# Fitting an antibody to the helices of Tlp

A glutamate juts from a helix of Tlp, a small, acid-soluble spore protein from Bacillaceae, and meets both backbone and side chains of a heavy-chain loop in the starting antibody Fv. All structures and binding outcomes here are predictions, with no measurements behind them.

Target sequence: MDQRVNPDNRADNATHLAQHIRNTEENMQQSMETMRNTESPTIKAQIQEKNARREEAIEGMRHELADEQNQ

Starting design: VH: QVQLVQSGAEVKKPGASVKVSCKASGYYFTDHPLHWVRQAPGQGLEWIGYIMPISGKPYYNQKFKNRVTMTRDTSTSTAYMELSRLRSEDTAVYYCARQLRNVKIPAYGMDIWGQGTTLTVSS VL: DIQMTQSPSSLSASVGDRVTITCKASQSLLDILGNNLNWYQQKPGKAPKLLIYAASYLQSGVPSRFSGSGSGTDFTLTISPVQAEDFATYYCQQDLRRPYTFGAGTKLELK

Predicted starting complex, target first:
């Protein structure tokens, strides 16, 4: 039996989105702590740029998750 | 200790614009998205939008599309909401509110609110 | 937009009573992360205060006499026992899909 589900499997997609949201939130919080503990302006800017992308990714995944609704 | 302090009351004529400020203290400003909510006299609460603090990207209630602009200044920990082409129906108290952040239980309610800014729009 | 319907619009209670306030969403607020519903208390002249998030989780500093229950489209805020300081208006709010809409409010008046 094919265990690989196609992209249209809404239940499988919702699970992956939820895990990805949680992981991205955690990574962003860890990065914020790293940024607060470094003095390098270059490293701070790199972390902020990555966290800006993480913010937008979380927003997009939340919106997509709402569309997948677990009814 | 955690607080949001908003700018003072405003009186405007129809057609004008208003810009309300919301200064955060007692927490790391970039850790929490910030919402704007209004309440007309004797009425319920109406969500206007929110802004992502790191990217500065706003998301608006379509009801206010093309009339609202949300910005922030991370160096002063201050968010701004500007509402243009004011109408008498825009008379309300305007609140900024911090989005809750809970990694264990993902939840997005508004846990800290500013004191409100009263806007009166009258001819 | 998701419509949020609260009932009743107002009610009166005595100190010591058990009060329930209901909120119905025009579509399910449940996703795999939980129920996307919050409860707020607002006293006259004051900003709203978060009581309950994710339908049933008590916000820090909120007394345990407040509780939330329900899932999907139907939600309940319970106050038991009611105290004199609980005179206020209560709002539900969904945070599943923008615009994040509020119910019209339920005014709790103390006898």
């Amino acid at each position: 039996m094919d265990q690989r589900v196609n992209p249209d499997n809404r239940a499988d997609n919702a699970t992956h989105l939820a895990q990805h949201i949680r992981n991205t939130e955690e990574n962003m919080q860890q990065s914020m702590e790293t940024m607060r503990n470094t003095e390098s302006p270059t490293i701070k800017a790199q972390i902020q740029e990555k966290n800006a992308r993480r913010e937008e990714a979380i927003e997009g995944m939340r919106h997509e998750l709402a569309d997948e609704q677990n009814q | 200790q955690v607080q949001l302090v908003q700018s003072g009351a405003e009186v405007k004529k129809p057609g004008a614009s208003v810009k309300v400020s919301c200064k955060a203290s007692g927490y790391y400003f970039t850790d929490h998205p910030l919402h704007w909510v209004r309440q007309a006299p004797g009425q319920g609460l109406e969500w206007i939008g929110y802004i992502m603090p790191i990217s500065g990207k706003p998301y608006y209630n379509q009801k206010f599309k093309n009339r609202v602009t949300m910005t922030r200044d991370t160096s002063t920990s201050t968010a701004y909401m500007e509402l243009s082409r004011l109408r008498s129906e825009d008379t309300a108290v305007y609140y900024c509110a911090r989005q809750l952040r809970n990694v264990k239980i993902p939840a997005y309610g508004m846990d800290i609110w500013g004191q409100g800014t009263t806007l009166t729009v009258s001819s | 937009d998701i419509q949020m319907t609260q009932s009743p619009s107002s009610l009166s209670a005595s100190v010591g009573d058990r009060v329930t306030i209901t909120c119905k969403a025009s579509q399910s607020l449940l996703d795999i992360l939980g129920n996307n519903l919050n409860w707020y208390q607002q006293k006259p002249g004051k900003a709203p205060k978060l009581l309950i998030y994710a339908a049933s989780y008590l916000q820090s500093g909120v007394p345990s006499r407040f509780s939330g229950s329900g899932s999907g489209t139907d939600f309940t805020l319970t106050i038991s026992p009611v105290q004199a300081e609980d005179f206020a208006t209560y709002y539900c709010q969904q945070d599943l899909r923008r615009p994040y809409t509020f119910g019209a409010g339920t005014k709790l008046e103390l006898k």

HC and LC mark the antibody's heavy and light chains, and residues without a prefix belong to Tlp. Numbering runs sequentially along each chain. Each variant is built on, and compared with, the best design so far, called the baseline.

## HC Tyr28Trp + HC Met52His + HC Tyr108Gln

What happens when all three heavy-chain loops change? HC Tyr28 rests against Arg36, HC Met52 against Glu55 and Glu59, and HC Tyr108 against Arg62.

Computed binding goes down, and the baseline stays. The variant cannot be placed reliably on Tlp, so contacts cannot identify the edit responsible.

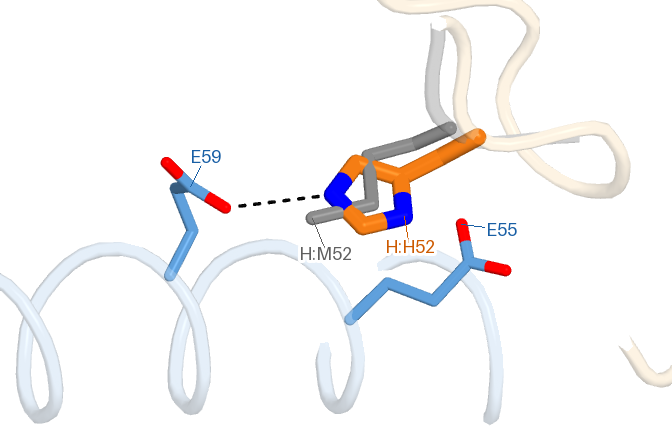
HC Met52His near Glu55 and Glu59, with the old side chain gray, the new one orange and target residues blue. Dashes in these pictures mark polar contacts in a single prediction; the text follows the consensus of the predictions, so the two can differ.

## LC Leu96Tyr

How does tyrosine fare where LC Leu96 touches Ala66?

Predicted affinity holds level, and the edit is not kept. The tyrosine touches Ala66 and Asn70, hydrogen-bonding to Asn70 and the Ala66 backbone. These bonds may only repay the cost of displacing water.

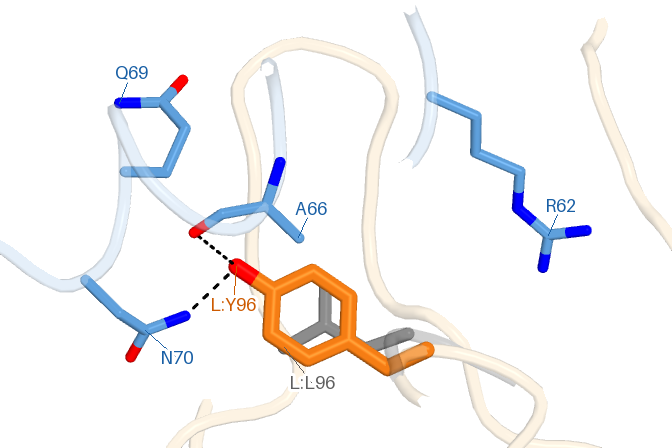
LC Leu96Tyr beside Ala66, Gln69 and Asn70.

## HC Pro53Ser + HC Ile54His + HC Tyr59Gln

What if CDR-H2 becomes more polar? HC Pro53 grazes Glu55, and HC Tyr59 meets Glu59. HC Ile54 nestles among Gln48, Asn51, Ala52 and Glu55, with a backbone hydrogen bond to Glu55.

This variant comes out behind in the prediction and is dropped. Its placement is uncertain. Losing the isoleucine's fit is a plausible cause, but the edits are not separated.

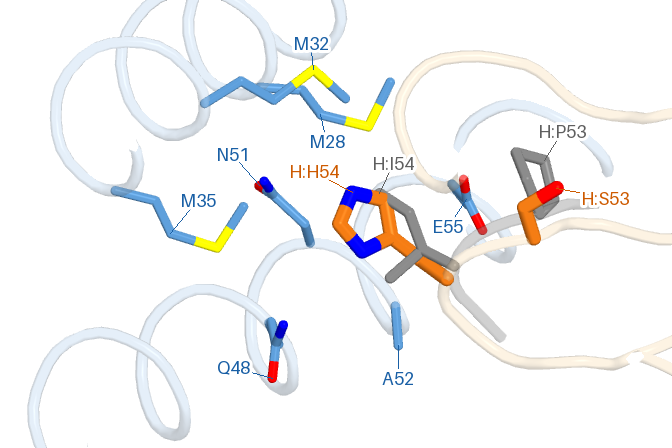
HC Pro53Ser + HC Ile54His near Gln48, Asn51, Ala52 and Glu55.

## HC Tyr50Phe + LC Arg97Gln

What follows from removing a hydroxyl and a charge? HC Tyr50 hydrogen-bonds to Glu59. LC Arg97 lies against Ala66, bonds to its backbone and forms a salt bridge with Asp67.

Predicted binding is about the same, so the baseline stands. The phenylalanine still contacts Glu59, while the glutamine only brushes Ala66 and Asn70. The lost polar bonds seem to contribute little overall.

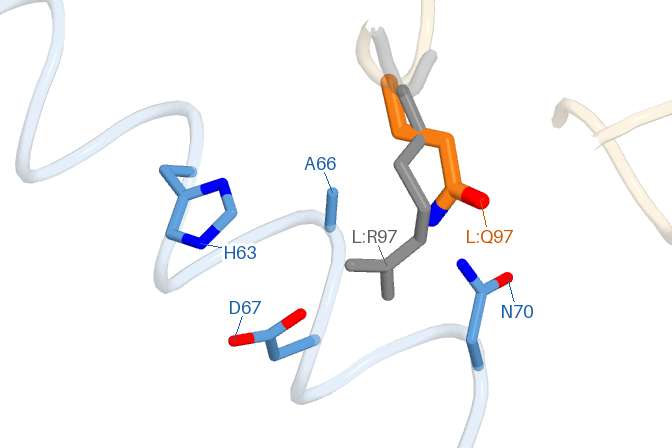
LC Arg97Gln beside Ala66, Asp67 and Asn70.

## HC Pro53Leu + LC Asp31Asn

What comes of replacing HC Pro53, at the edge of Glu55, while neutralizing LC Asp31, which sits against Leu65?

Predicted affinity rises, and both edits enter the baseline. HC Leu53 makes a backbone hydrogen bond to Glu55, LC Asn31 keeps the Leu65 contact, and HC Val103 reaches Glu26. Leucine has the backbone NH that proline lacks, and asparagine may suit a hydrophobic neighbor better than a charge does. Either could explain the gain.

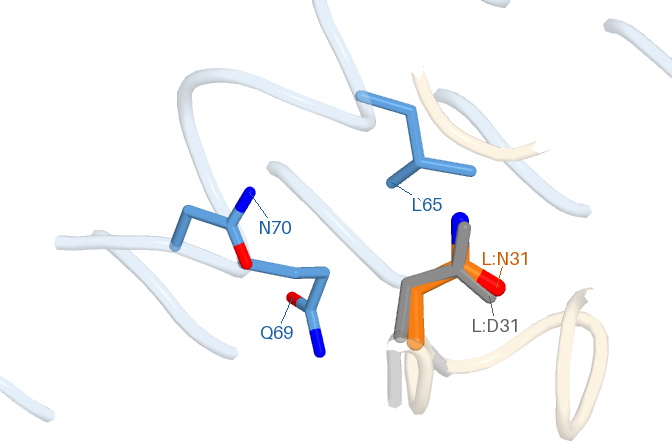
LC Asp31Asn near Leu65, Gln69 and Asn70.

## HC Tyr50Ala + LC Arg97Asn

How do shorter side chains do where HC Tyr50 bonds to Glu59 and LC Arg97 engages Ala66 and Asp67?

The result is a poorer predicted binder and is set aside. The alanine has no lasting contact, and the asparagine touches only Ala66. Since the phenylalanine and glutamine pair is tolerated, the missing ring is a likely cause, though not an isolated one.

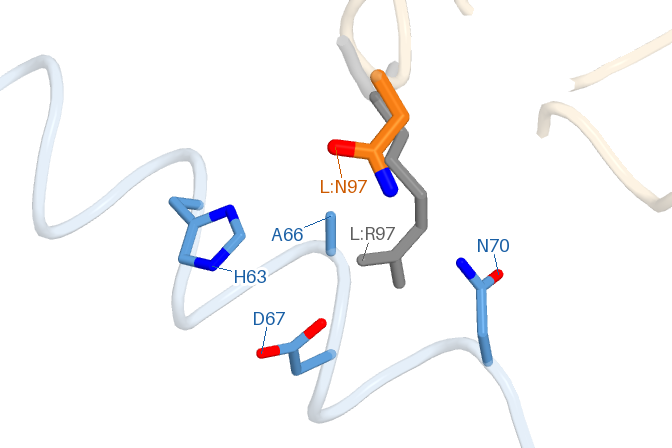
LC Arg97Asn beside Ala66 and Asp67.

## HC Leu53Pro + HC Pro106Val

What if HC Leu53, bonded through its backbone to Glu55, reverts to proline while HC Pro106, against Ile21, becomes valine?

Computed binding hardly moves, and neither edit is adopted. The Glu55 bond disappears and HC Val103 leaves Glu26, but HC Val106 and LC Leu33 both meet Arg22. Gains and losses may cancel.

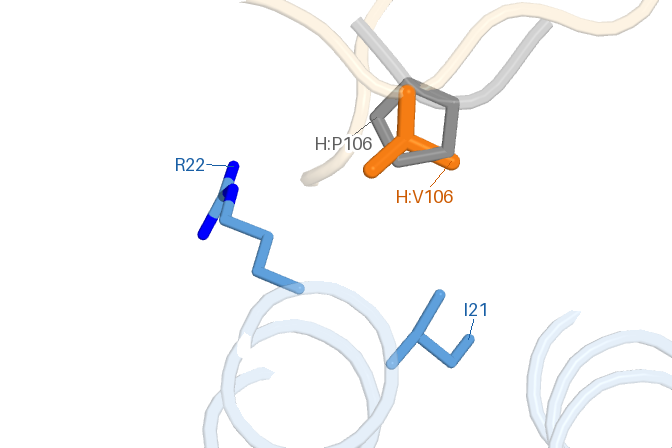
HC Pro106Val beside Ile21 and Arg22.

## HC Ser55Thr + LC Leu96Val

What does branching near the backbone do? HC Ser55 hydrogen-bonds to Glu55 and Glu56, while LC Leu96 leans on Ala66.

Predicted binding is far weaker, and the baseline is retained. The threonine keeps its Glu55 bonds and touches Ala52 and Glu56, but loses the Glu56 hydrogen bond. The valine only skims Ala66 and Gln69, and LC Ile32 leaves Ala14. Crowding in CDR-H2, shorter reach in CDR-L3, or both may be responsible.

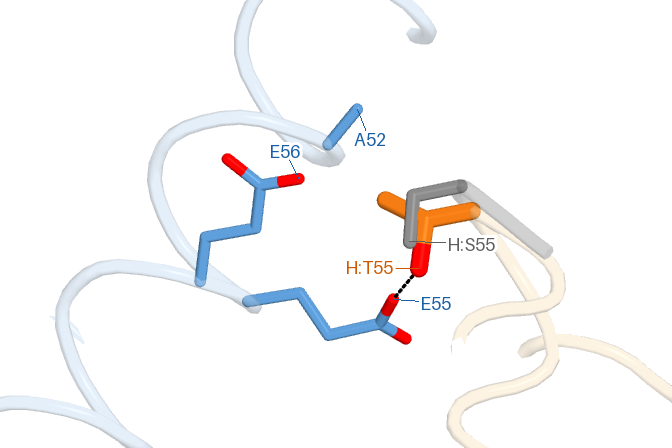
HC Ser55Thr among Ala52, Glu55 and Glu56.

## HC Pro106Ile

How does isoleucine compare with HC Pro106, which contacts Ile21 from CDR-H3?

It comes out ahead in the prediction and joins the baseline. The isoleucine lies across Arg22 and Glu25. HC Val103 shifts from Glu26 to Glu25, HC Tyr108 gains a hydrogen bond to Glu25, and LC Leu33 meets Ile21. The larger side chain probably covers the carbon stems of the charged residues and settles the surrounding loop.

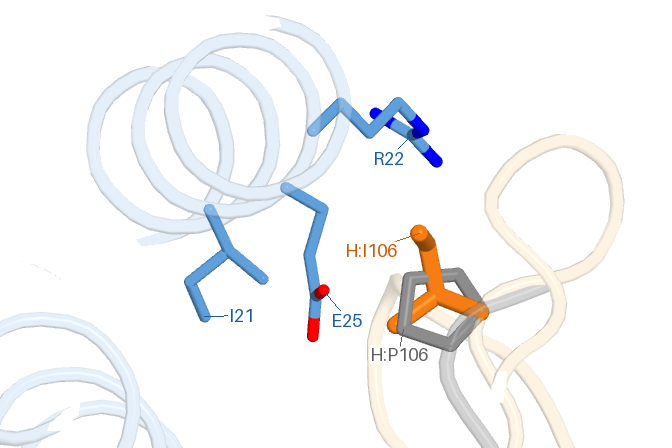
HC Pro106Ile beside Ile21, Arg22 and Glu25.

## LC Leu96Tyr

Does replacing LC Leu96, still against Ala66, play out differently on this baseline?

Predicted affinity is again essentially unchanged, so leucine stays. The tyrosine touches Ala66 and hydrogen-bonds to Asn70, and LC Ile32 picks up Ala18. These additions apparently bring little net benefit.

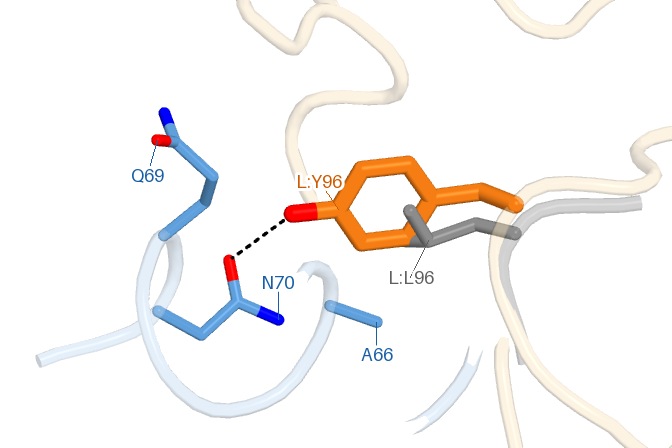
LC Leu96Tyr near Ala66, Gln69 and Asn70.

## HC Ile106Gly

What happens without the side chain of HC Ile106, which spans Arg22 and Glu25?

Predicted affinity falls, and isoleucine remains. Glycine makes no stable contact, and LC Leu33 loses Ile21. Hydrogen bonds from HC Thr30 to Gln48 and LC Tyr100 to Arg62 also vanish. Lost bulk and a more flexible loop probably loosen the wider interface.

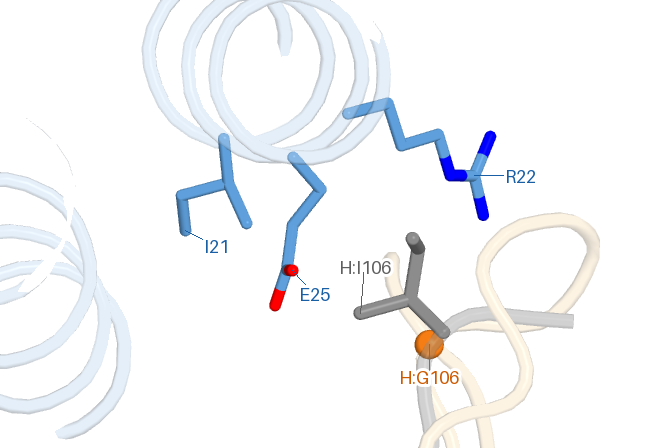
HC Ile106Gly near Ile21, Arg22 and Glu25.

## HC Tyr28Arg + HC Ile54Pro + HC Tyr59Arg

What do two arginines and a proline bring? HC Tyr28 contacts Arg36, HC Tyr59 contacts Glu59, and HC Ile54 fits among Gln48, Asn51, Ala52 and Glu55.

Computed binding goes down, and the edits are discarded. HC Arg59 forms a salt bridge with Glu59, but HC Arg28, against Met35, puts positive charge near Arg36, which loses its salt bridge to HC Asp31. The proline touches only Ala52, and the backbone bonds from HC positions 53 and 54 to Glu55 are gone. Both repulsion and the lost bonds could contribute.

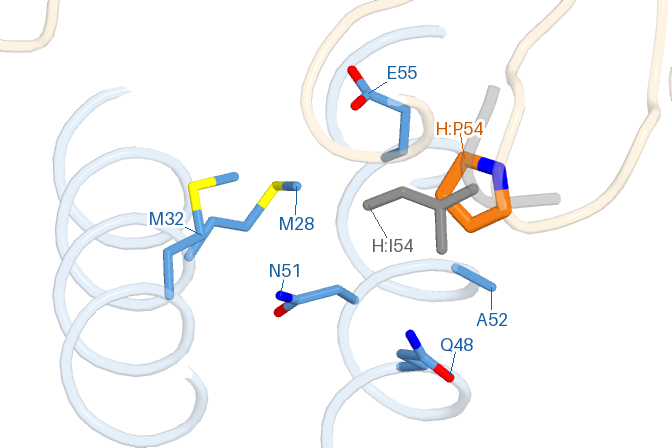
HC Ile54Pro near Gln48, Asn51, Ala52 and Glu55.

## HC Lys104Glu + LC Leu96Tyr

What if HC Lys104, which has no regular partner on Tlp, reverses charge while tyrosine replaces LC Leu96 at Ala66?

The prediction is roughly a tie, leaving the baseline in place. The glutamate only grazes Arg22, perhaps too loosely to matter. The tyrosine bonds to Asn70 and the Ala66 backbone, while LC Ile32 loses Ala14.

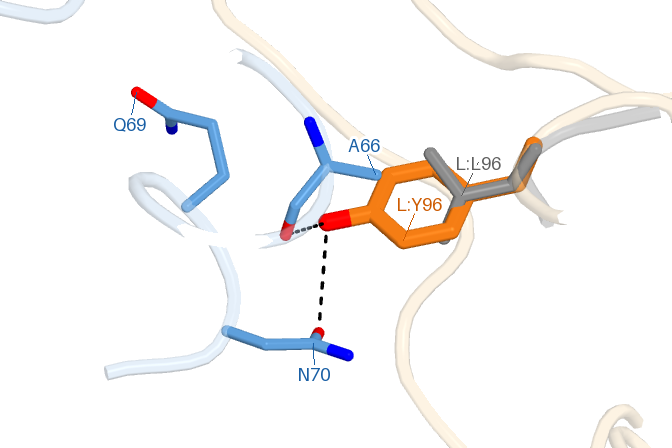
LC Leu96Tyr alongside Ala66, Gln69 and Asn70.

## LC Gly34Asn + LC Asn36Tyr + LC Leu96Tyr

How does that tyrosine fare alongside edits in CDR-L1? LC Leu96 touches Ala66, whereas LC Gly34 and LC Asn36 make no sustained contact with Tlp.

This is a better predicted binder and becomes the baseline. LC Asn34 stays off the target, LC Tyr36 brushes Arg62, and LC Tyr96 rests on Ala66 and bonds to its backbone. LC Leu33 gains Arg22, while LC Ile32 loses Ala14 and LC Tyr100 loses its Arg62 bond.

These contacts do not clearly explain the gain. Because LC Leu96Tyr alone is neutral, one or both CDR-L1 edits probably contribute, perhaps by shaping the loop.

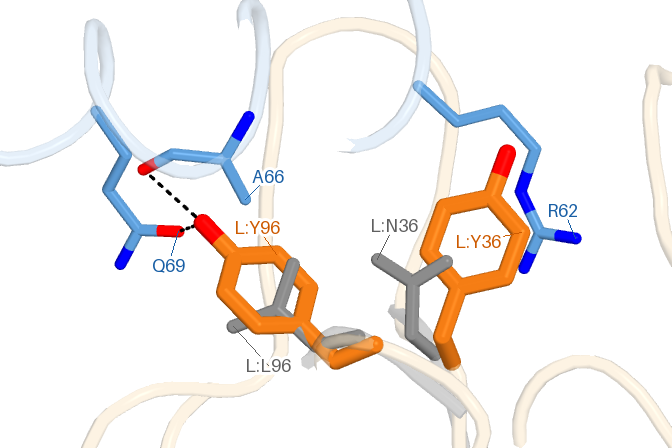
LC Asn36Tyr + LC Leu96Tyr near Arg62, Ala66 and Gln69.

## HC Tyr108Phe + LC Leu33Tyr

What happens when one chain gives up a tyrosine and the other acquires one? HC Tyr108 bonds to Glu25 and lies against Arg62. LC Leu33 sits among Ala18, Ile21, Arg22 and Leu65.

Predicted affinity falls sharply, and neither edit is kept. The phenylalanine retains Arg62 but cannot bond to Glu25, and LC Tyr33 touches only Ala18. HC Ile106 slides from Arg22 and Glu25 to Ala18 and Ile21, while LC Ile32 trades Leu65 for Ala14. An oversized ring in the hydrophobic patch, the missing hydroxyl, or both may upset the fit.

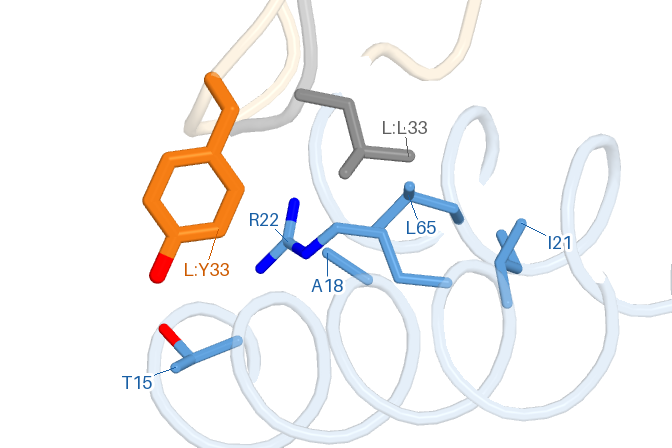
LC Leu33Tyr near Ala18, Ile21, Arg22 and Leu65.

## HC Ile54Asp

How does aspartate do in place of HC Ile54, which contacts Gln48, Asn51, Ala52 and Glu55?

The variant comes out far behind in the prediction, so isoleucine stays. No dependable bound arrangement emerges. The edit probably removes nonpolar packing while placing a negative charge beside Glu55.

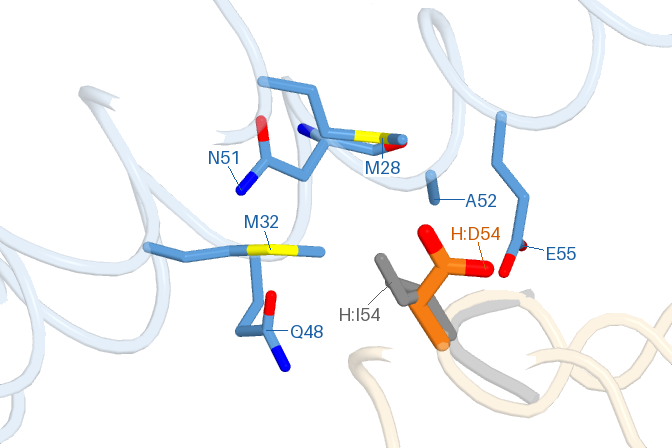
HC Ile54Asp laid onto the baseline's pose, near Gln48, Asn51, Ala52 and Glu55.

## The resulting design

The best design carries HC Pro53Leu + HC Pro106Ile + LC Asp31Asn + LC Gly34Asn + LC Asn36Tyr + LC Leu96Tyr. Its predicted binding is far stronger than the starting design's, and its interface is modelled with confidence.

Final design: VH: QVQLVQSGAEVKKPGASVKVSCKASGYYFTDHPLHWVRQAPGQGLEWIGYIMLISGKPYYNQKFKNRVTMTRDTSTSTAYMELSRLRSEDTAVYYCARQLRNVKIIAYGMDIWGQGTTLTVSS VL: DIQMTQSPSSLSASVGDRVTITCKASQSLLNILNNYLNWYQQKPGKAPKLLIYAASYLQSGVPSRFSGSGSGTDFTLTISPVQAEDFATYYCQQDYRRPYTFGAGTKLELK

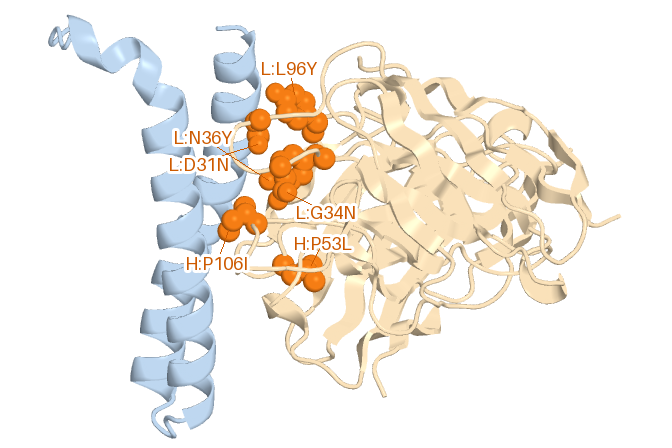
The final complex, with Tlp pale blue, the antibody pale orange and side chains that differ from the start as orange spheres.

## What does Tlp want from a binder?

Around Glu55, the predictions favor backbone hydrogen bonds from HC positions 53 to 55, with nonpolar HC Ile54 and small, polar HC Ser55. Nearby, HC Lys57 and LC Arg98 pair with Glu56 and Glu59, though neither is tested. At HC position 50, the ring appears to matter more than its hydroxyl.

Across Arg22 and Glu25, they favor a bulky aliphatic side chain at HC position 106, where single edits put isoleucine above proline and glycine. Combined edits give less direct support to HC Tyr108 bonding to Glu25 and LC Leu33 filling the patch at Ala18, Ile21 and Leu65. Beside Ala66, LC position 96 accepts leucine or tyrosine.

The predictions argue most clearly against aspartate at HC position 54 and glycine at HC position 106. They also suggest caution with positive charge near Arg36, a large ring at LC position 33, and threonine at HC position 55 combined with valine at LC position 96.